# Reading an interface: a three-helix minibinder on a ferredoxin-like reductase domain

The target is a nitrite/sulfite reductase ferredoxin-like domain-containing protein from Mesorhizobium. The binder is a minibinder of 88 residues.

Target sequence: MDRHETFDRDRVQASIARFAGQVERRLAGEITEEQFRPLRRANGVSLELHSYRLRIGVPEGALDASQLRMLAHVARRYDKGYCHFTTHGFVEFHWPSLIDIPAILTDLATVRMQAVEVSDDGPSGDGSARHLDDSGAVTISLVAAGGMPGAISAGQLEAVADLAERYGSGEVRAGYGQTLILPNLAPAALTAVHAALAAIGLAKANPADTLSRSIPQPSREPFHVDEAKAA

Starting binder sequence: MPNDKIRRRERRLQNIADALWEAFQSFFQEQRRNGNLNIDLDEFEEKFEDFKESFLKKYPDEEEKKEVEEDMEELFKEFMDWIRRYFQ

Folding the sequences together gives this model.
């Protein structure tokens, strides 16, 4: 699969080596977190809740079975056994140790995956999924699957990779709304694919109520004391 | 040692964040099991005082307990901001 947002292996490997040195300097106390921030953000690393997280690009929403299995490997070895497909089409690892991130990036590079720079202006990058027609396709909702929205376990990633290879072209797409799509399935395979997805907890329908995802207005005074004004 | 105190506080904050995440995942899964497809973040926020009280029982020293409580309140505010973004 030859994409125009091409993977330049030598450039990616050089960037990882530079980042590994920057991580070592940060851990040694040679640079502060403030000095480290632009360096880590250039390498897809944000800091939330005092924990580093890593953002990985999925150009055109395109994934193959080897990439899904590598994501499963990374999730098991370096995180909590799952990863997240975001609403903006990225993959995120939320709990890796900082010292491990260069090794994660090295592993992902072997399957042509790389980090995407973290922007303060919000994610408007190439992670957006492409629209696919639904001819011969099965859509998997990561919102209705019973876990956190967008979460998918290492075992589920491996099973989806197996289904893509066995019944399709080996291709998987990250779709809109935190979905994965198995395209180009033979009609005769659809019953078997749906049954296999049900067996791993990925067949549940997504409820349609988008109001529950609404962001309540933050309270201007989140911890109001009871009314002292009656005095 | 100043570096030791800073590293100890950073480790504590990471532990609190991890515990909050696990608590939120349990809350979310319970909501889904009960057929509640709309997550009420205000309901989770109301549970924070019980969570805080339970977590603080692990710290018998009153000075350390006070420091941990302050860290928990600061971190919970950050956690709720992050959770609200997570569902966007």

How does the starting design sit? Helix 1 of the binder lies along the target, with Leu13, Ala17, Trp21, Phe24 and Phe28 covering a surface that runs from the target's His50 and Leu49 past Trp95 to Met148 and Pro149. Beside them, the binder's Asp18 and Glu22 form salt bridges with the target's Lys80. Helix 3 adds a second strip: Phe79 and Trp82 lie over Leu49, Arg85 pairs with Glu48, and Tyr86 and Phe87 reach Met148 and Pro149.

Structures and binding effects alike are computed by a prediction model; none has been measured at the bench.

## 1. Arg32Tyr, Phe79Tyr and Gln88Val

Arg32, on helix 1, hydrogen-bonds to the backbone of the target's Val143. Phe79, on helix 3, covers Leu49, and Gln88, at the chain's end, only grazes Thr87. What happens if they become tyrosine, tyrosine and valine?

The variant is predicted to impair binding by a wide margin, so the starting design remains the working design. The model finds no reliable placement for this binder, so the new side chains' contacts cannot be read. Tyrosine lacks arginine's charge and adds a polar group where Phe79 was purely greasy; either could plausibly hurt, but the mutations came together and the blame cannot be divided.

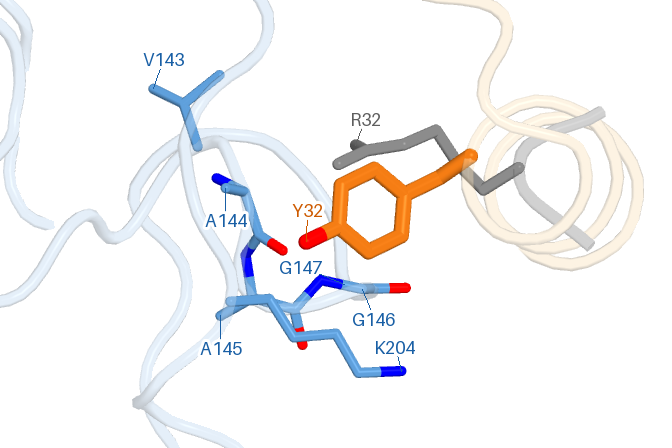
Arg32Tyr near the target's Val143, Gly146 and Gly147, with the old side chain in gray, the new one in orange and the target's residues in blue. Only one of the repeated predictions is pictured each time, with dashes for its possible hydrogen bonds; the text follows the consensus of the predictions, so the two can differ.

## 2. Arg32Met, Trp82His and Arg85Lys

Now take Arg32 again, with two helix 3 neighbors: Trp82, which spreads over the target's Glu48, Leu49 and Arg53, and Arg85, which forms a salt bridge with Glu48. Can methionine, histidine and lysine do their jobs?

This variant too is predicted to impair binding severely, and the working design stays unchanged. Again there is no trustworthy pose to inspect. Lysine keeps the positive charge at position 85, so charge loss there cannot be the explanation. Histidine is smaller than tryptophan and may cover Leu49 less well, though that is an inference about one mutation among three.

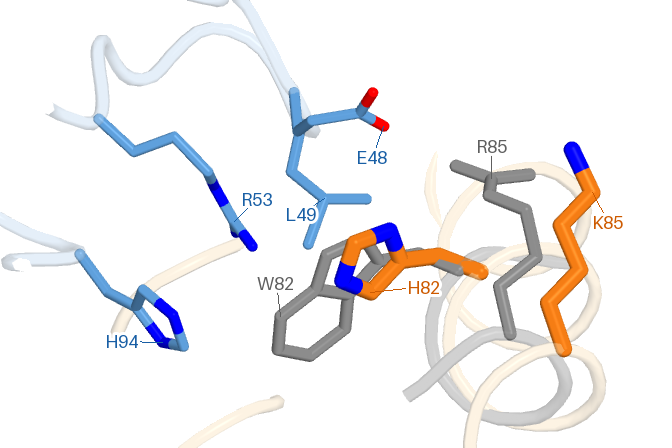
Trp82His and Arg85Lys beside the target's Glu48, Leu49, Arg53 and His94.

## 3. Glu78Tyr

Glu78 sits on helix 3 at the edge of the interface, lightly touching the target's Leu49 and His50. Would a large aromatic ring serve better there?

The lone mutation is predicted to impair binding by a large amount, and it is not kept. The binder's placement becomes uncertain, so the tyrosine's own contacts remain unknown. One reasonable inference is that an acidic side chain suits the neighborhood of His50, and tyrosine gives up that charge.

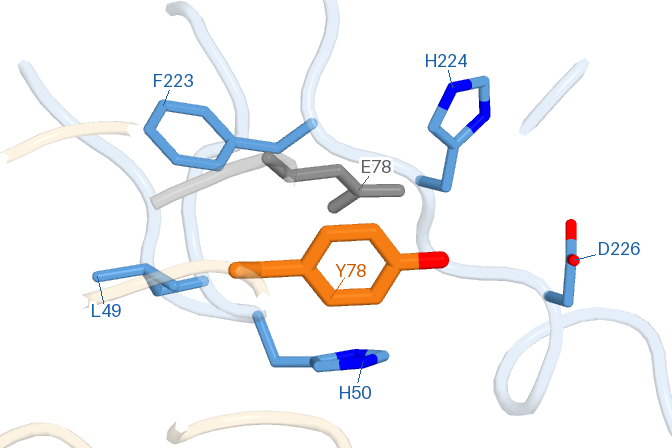
Glu78Tyr near the target's Leu49, His50, Phe223, His224 and Asp226.

## 4. Asn3Arg, Gln25Val and Lys58Arg

Gln25, on helix 1, hydrogen-bonds to the target's Tyr82 and lies against Met148. Asn3 and Lys58, on helices 1 and 2, have no steady partner on the target. What follows from changing them to valine, arginine and arginine?

The variant is predicted to improve binding, and all three mutations enter the working design. Val25 gives up the hydrogen bond but keeps Met148, a greasy partner that a nonpolar side chain plausibly suits. Arg3 just grazes the target's Ala28 and Gly29, while Arg58 still finds no steady contact. The pose shifts, and the binder's Trp21 now also rests on Lys80. Which mutation matters most is unresolved.

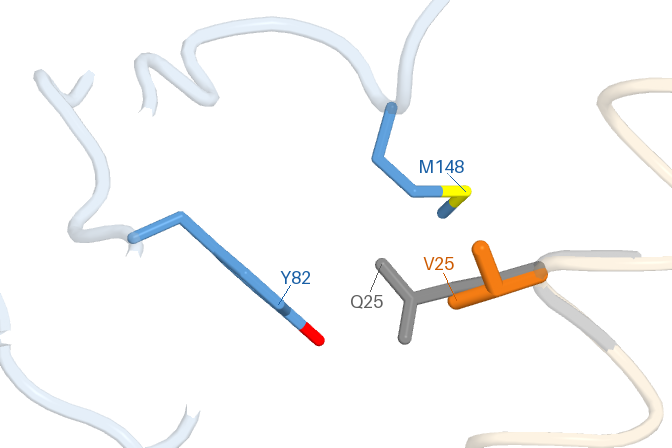
Gln25Val beside the target's Tyr82 and Met148.

## 5. Arg32Tyr, Leu37Phe and Glu78Gln

In the working design, Arg32 still holds the backbone of Val143, Glu78 now hydrogen-bonds to His50, and Leu37, in a loop, skims the target's Leu211. How does the interface respond to tyrosine, phenylalanine and glutamine?

It is predicted to impair binding, plainly though not drastically, and the working design stands. Tyr32 has no steady contact with the target. Gln78, similar in size to glutamate but uncharged, loses the hydrogen bond and only brushes Leu49 and His50. Phe37 touches Leu211 as lightly as leucine did. The lost polar contacts are a likely reason, but they went together.

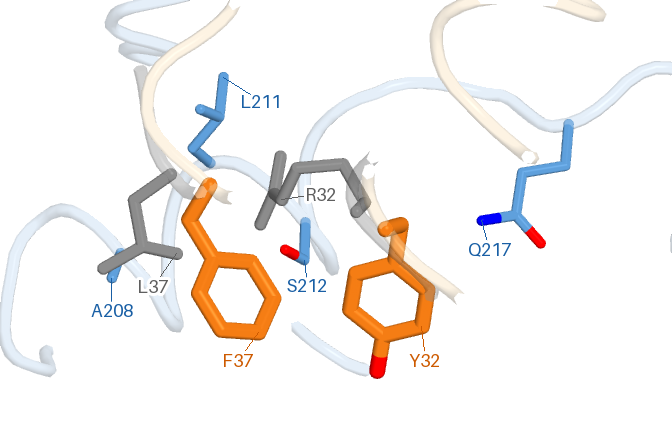
Arg32Tyr and Leu37Phe near the target's Ala208, Leu211, Ser212 and Gln217.

## 6. Gln14Ala, Phe28Trp and Trp82Tyr

Gln14 lies against His50 and hydrogen-bonds to its backbone; Phe28 covers Gly147, Met148 and Pro149; Trp82 covers Glu48, Leu49 and Arg53. What if alanine, tryptophan and tyrosine take over?

Binding is predicted to be impaired heavily, and nothing is carried forward. Ala14, too short for the old hydrogen bond, merely grazes His50 and Ser51. Trp28 keeps Gly147 and Pro149 but loses Met148, and Tyr82 keeps only Leu49. The pose moves as well, pulling Ala17 off Leu49 and Trp95. Is one mutation to blame, or all of them? This variant alone cannot say.

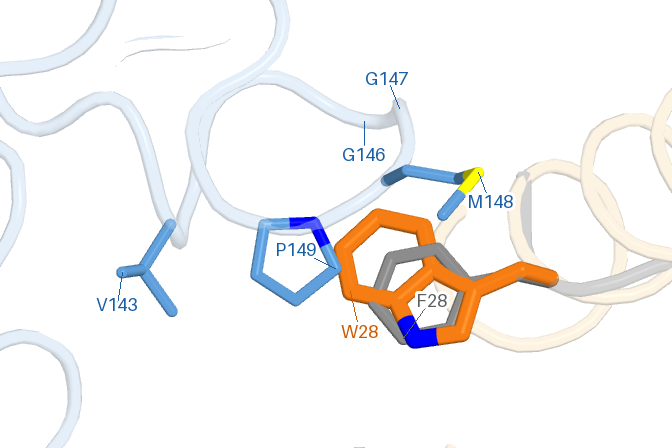
Phe28Trp near the target's Val143, Gly146, Gly147, Met148 and Pro149.

## 7. Trp82Tyr

Here one of those mutations stands by itself on the same working design. What does Trp82Tyr do without its companions?

It is predicted to improve binding, and it joins the working design. Tyr82 still covers Glu48, Leu49 and Arg53, and adds a hydrogen bond to Arg53. Tyrosine combines an aromatic face with a polar group, which plausibly suits this mixed patch. The pose shifts, bringing Asp18 against Trp95 while Phe28 loses Pro149. Suspicion for the previous failure therefore moves towards Gln14Ala, Phe28Trp or the combination.

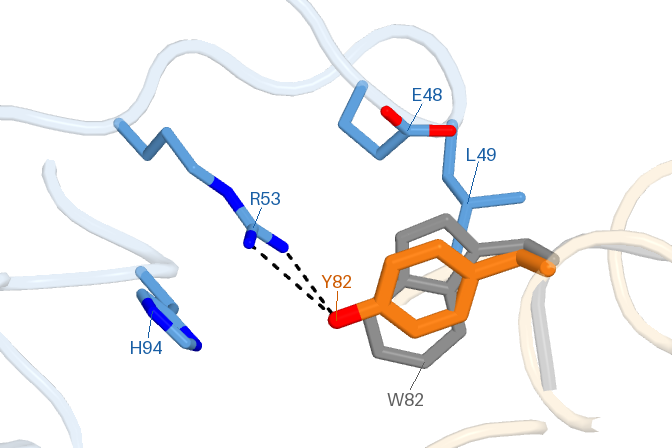
Trp82Tyr beside the target's Glu48, Leu49, Arg53 and His94.

## 8. Phe87Tyr

Near the end of helix 3, Phe87 rests on the target's Met148 and Pro149. If tyrosine works at position 82, does it work here?

At this position it is predicted to impair binding by a large margin, and Phe87 is retained. Tyr87 keeps Met148 but loses Pro149, and the whole binder adopts a different pose. A likely reason is that the added polar group suits this greasy spot poorly.

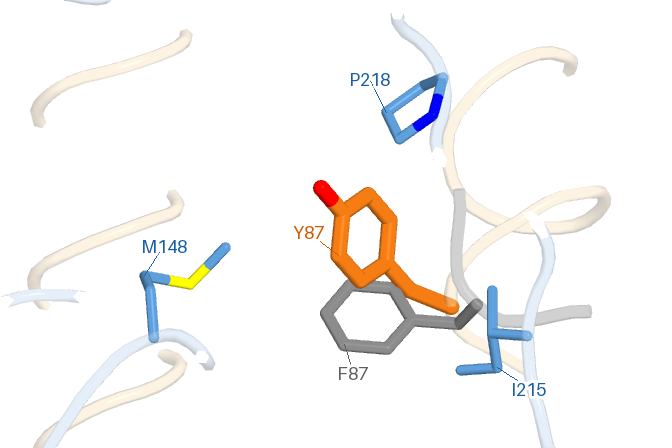
Phe87Tyr near the target's Met148, Ile215 and Pro218.

## 9. Ser26Tyr

Ser26, on helix 1, has no steady contact with the target. Does a large aromatic side chain find something to hold?

It does, yet predicted binding is essentially unchanged, so the working design keeps serine. Tyr26 lies against the target's Glu221 and the pose shifts. The contacts do not explain why this new packing brings no net benefit.

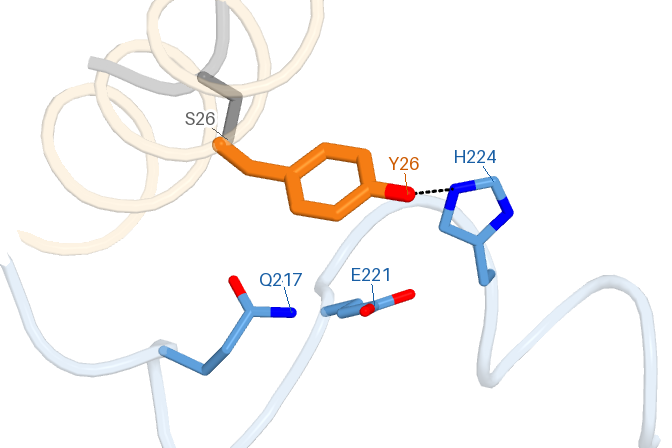
Ser26Tyr near the target's Gln217, Glu221 and His224.

## 10. Gln14Ala, Glu22Asp and Gln29Gly

Gln14 still holds His50 and its backbone. Glu22 pairs with Lys80 and lies along it, while Gln29 has no steady contact. What becomes of helix 1 when these turn into alanine, aspartate and glycine?

The variant is predicted to impair binding greatly, and it is set aside. Ala14 only skims His50. Asp22, one carbon shorter than glutamate, keeps the salt bridge but not the packing. Gly29 touches nothing steadily, just as Gln29 did, but glycine tends to loosen helices, which may contribute. Ala17 also leaves Leu49, and Trp21 leaves Lys80.

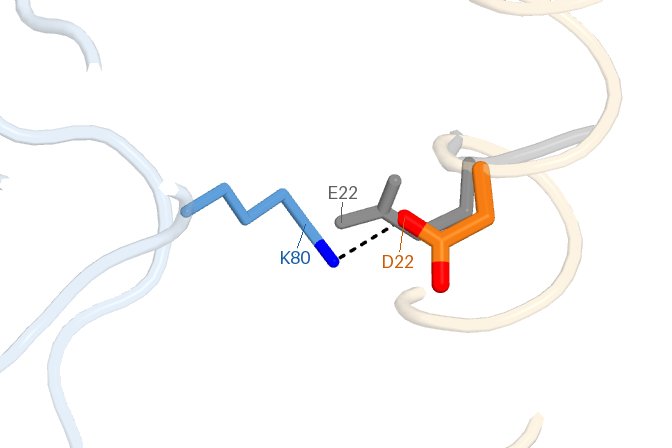
Glu22Asp beside the target's Lys80.

## 11. Arg7Leu

Arg7, early in helix 1, hydrogen-bonds to the backbone of the target's Leu27 and Ala28. Can a greasy leucine replace it?

The prediction is a large impairment of binding, and arginine stays. Leu7 brushes Arg26, Leu27, Ala28 and Gly29 but cannot make a side-chain hydrogen bond, a plausible cause of the loss. The pose shifts too: Ala17 loses Leu49, and Trp21 loses Lys80.

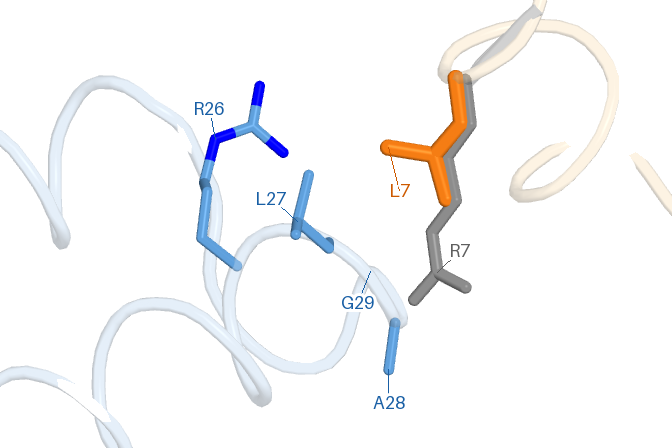
Arg7Leu near the target's Arg26, Leu27, Ala28 and Gly29.

## 12. Glu22Asp, Ser26Tyr and Met80Leu

Two familiar mutations return, joined by one at Met80, a helix 3 residue with no steady target contact. Do aspartate, tyrosine and leucine behave differently as a group?

Together they are predicted to improve binding, and all three enter the working design. Asp22 keeps its salt bridge with Lys80 and now meets Pro218. Tyr26 settles against Gln217, Pro218 and Pro222, a more extensive setting than Glu221 alone. In the shifted pose, Ala23 reaches Pro222 and Phe48 reaches Phe223. Aromatic packing against prolines is a plausible source of the gain, but the trio's contributions are not separated. Leu80 still touches nothing steadily.

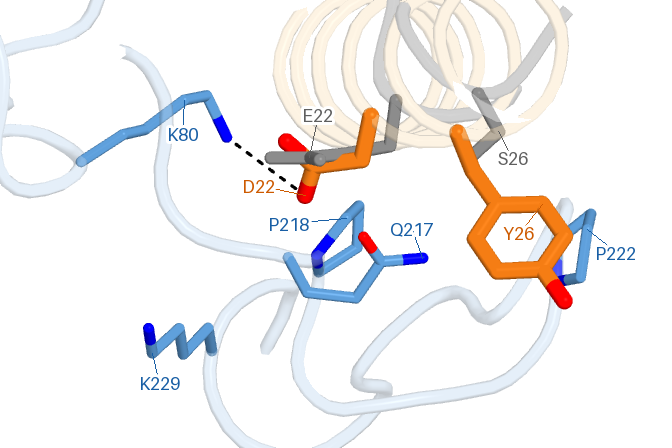
Glu22Asp and Ser26Tyr near the target's Lys80, Gln217, Pro218, Pro222 and Lys229.

## 13. Arg7Leu, Phe28Trp and Gln29Gly

In the new pose, Arg7 only grazes Leu27, Ala28 and Gly29. Phe28 covers Gly147, Met148 and Leu211, and Gln29 now rests on Leu211 and hydrogen-bonds to the backbone of Ile215. What do leucine, tryptophan and glycine change?

They are predicted to impair binding to a clear degree, and the working design holds. Trp28 keeps its partners and adds Gly146, while Leu7 touches as lightly as arginine did. Gly29, having no side chain to reach out with, loses Leu211 and Ile215. That loss is a reasonable suspect, though Leu20 and Ala23 also leave Phe223.

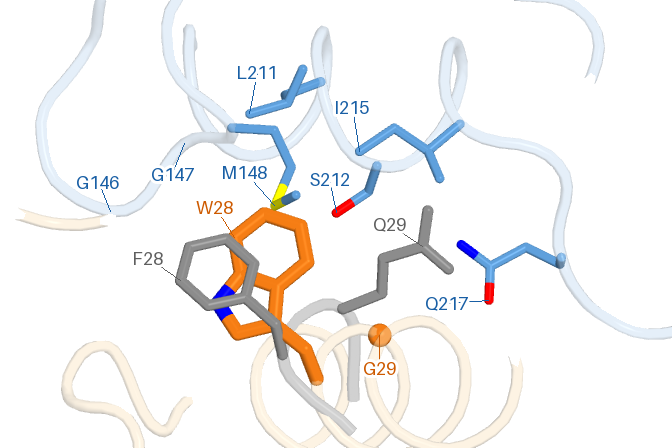
Phe28Trp and Gln29Gly near the target's Gly146, Gly147, Met148, Leu211, Ser212, Ile215 and Gln217.

## 14. Leu13Met, Gln29Gly and Phe87Tyr

Leu13 packs against His50, Gln29 holds Leu211 and Ile215, and Phe87 covers Met148 and Pro149. What if they become methionine, glycine and tyrosine?

Predicted binding is impaired by a large amount, and none is adopted. Met13 keeps His50, and Tyr87 this time keeps both of its partners, so visible contacts at those positions do not explain the result. Gly29 is reduced to skimming Gly146, and Ala17 loses Leu49 and Trp95. The loss of glutamine's contacts may contribute, but the mutations remain entangled.

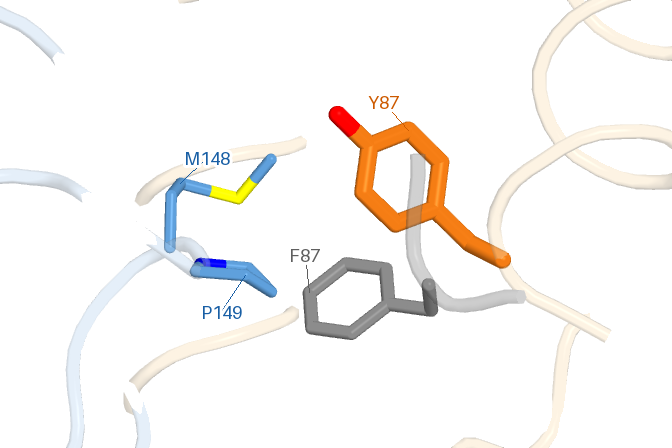
Phe87Tyr beside the target's Met148 and Pro149.

## 15. Ala19Gly, Gln29Arg and Arg85Val

Ala19, on helix 1, lies against Phe223; Gln29 is as before; Arg85 still pairs with Glu48. How do glycine, arginine and valine fare in their places?

The variant is predicted to impair binding severely, and the working design is unchanged. Gly19 loses Phe223, Arg29 only brushes Asp209 and Ser212, and Val85, being uncharged, cannot keep the salt bridge with Glu48. Each loss is a credible contributor, with none isolated.

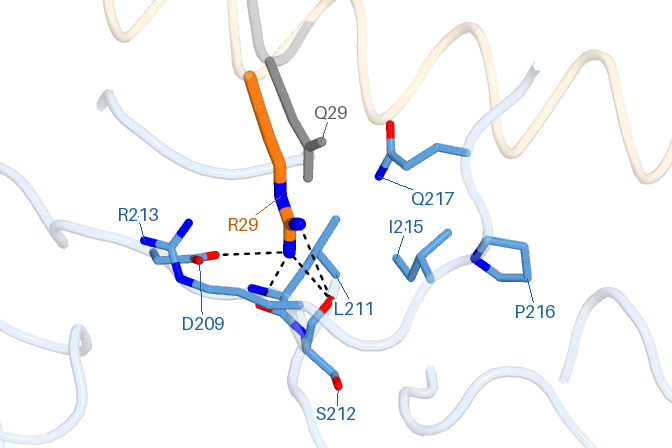
Gln29Arg near the target's Asp209, Leu211, Ser212, Arg213, Ile215, Pro216 and Gln217.

## The final design

The best design overall is the one formed in variant 12. It carries Asn3Arg, Glu22Asp, Gln25Val, Ser26Tyr, Lys58Arg, Met80Leu and Trp82Tyr, and is predicted to improve binding greatly over the start.

Final binder sequence: MPRDKIRRRERRLQNIADALWDAFVYFFQEQRRNGNLNIDLDEFEEKFEDFKESFLKRYPDEEEKKEVEEDMEELFKEFLDYIRRYFQ

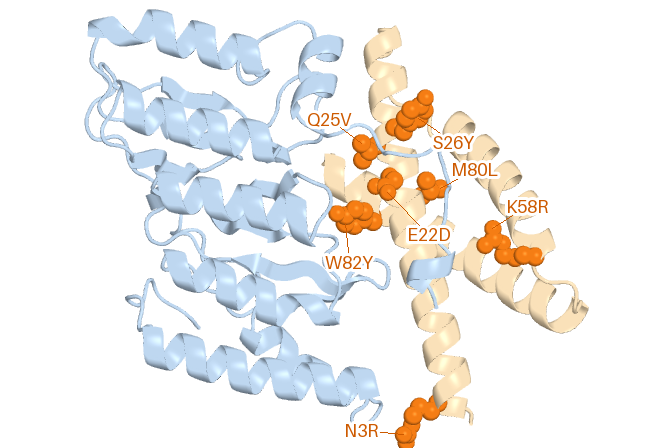
The whole final complex, with the target in pale blue, the binder in pale orange and the side chains that differ from the start as orange spheres.

## What this target wants from a binder

The predictions favor a greasy core on helix 1: Leu13, Ala17, Trp21, Phe24 and Phe28 against the target's His50, Leu49, Trp95 and Met148. Beside it, acidic side chains at positions 18 and 22 suit Lys80. Tyrosine at 26 can use the target's prolines, but its value appears to depend on the pose, since alone it changed little. On helix 2, Phe44, Phe48 and Phe51 gather around Phe223, while Arg58 pairs with Glu227 in the final model.

Helix 3 asks for more discrimination. Tyrosine is favored at 82, where it meets Arg53, but phenylalanine at 87, where tyrosine alone did great predicted harm. Glutamate is favored at 78 near His50, and arginine at 85 opposite Glu48, though replacements at 85 were tried only in company.

What should be avoided? Leucine at 7 is the clearest case on helix 1, with a large predicted loss by itself. Alanine at 14, glycine or arginine at 29, and tyrosine or methionine at 32 appeared only in variants predicted to bind less well, always alongside other mutations, so caution there is sensible but not proven. The broader lesson is to match each side chain to its immediate neighbors, and to check whether the whole binder stays in place when one of them changes.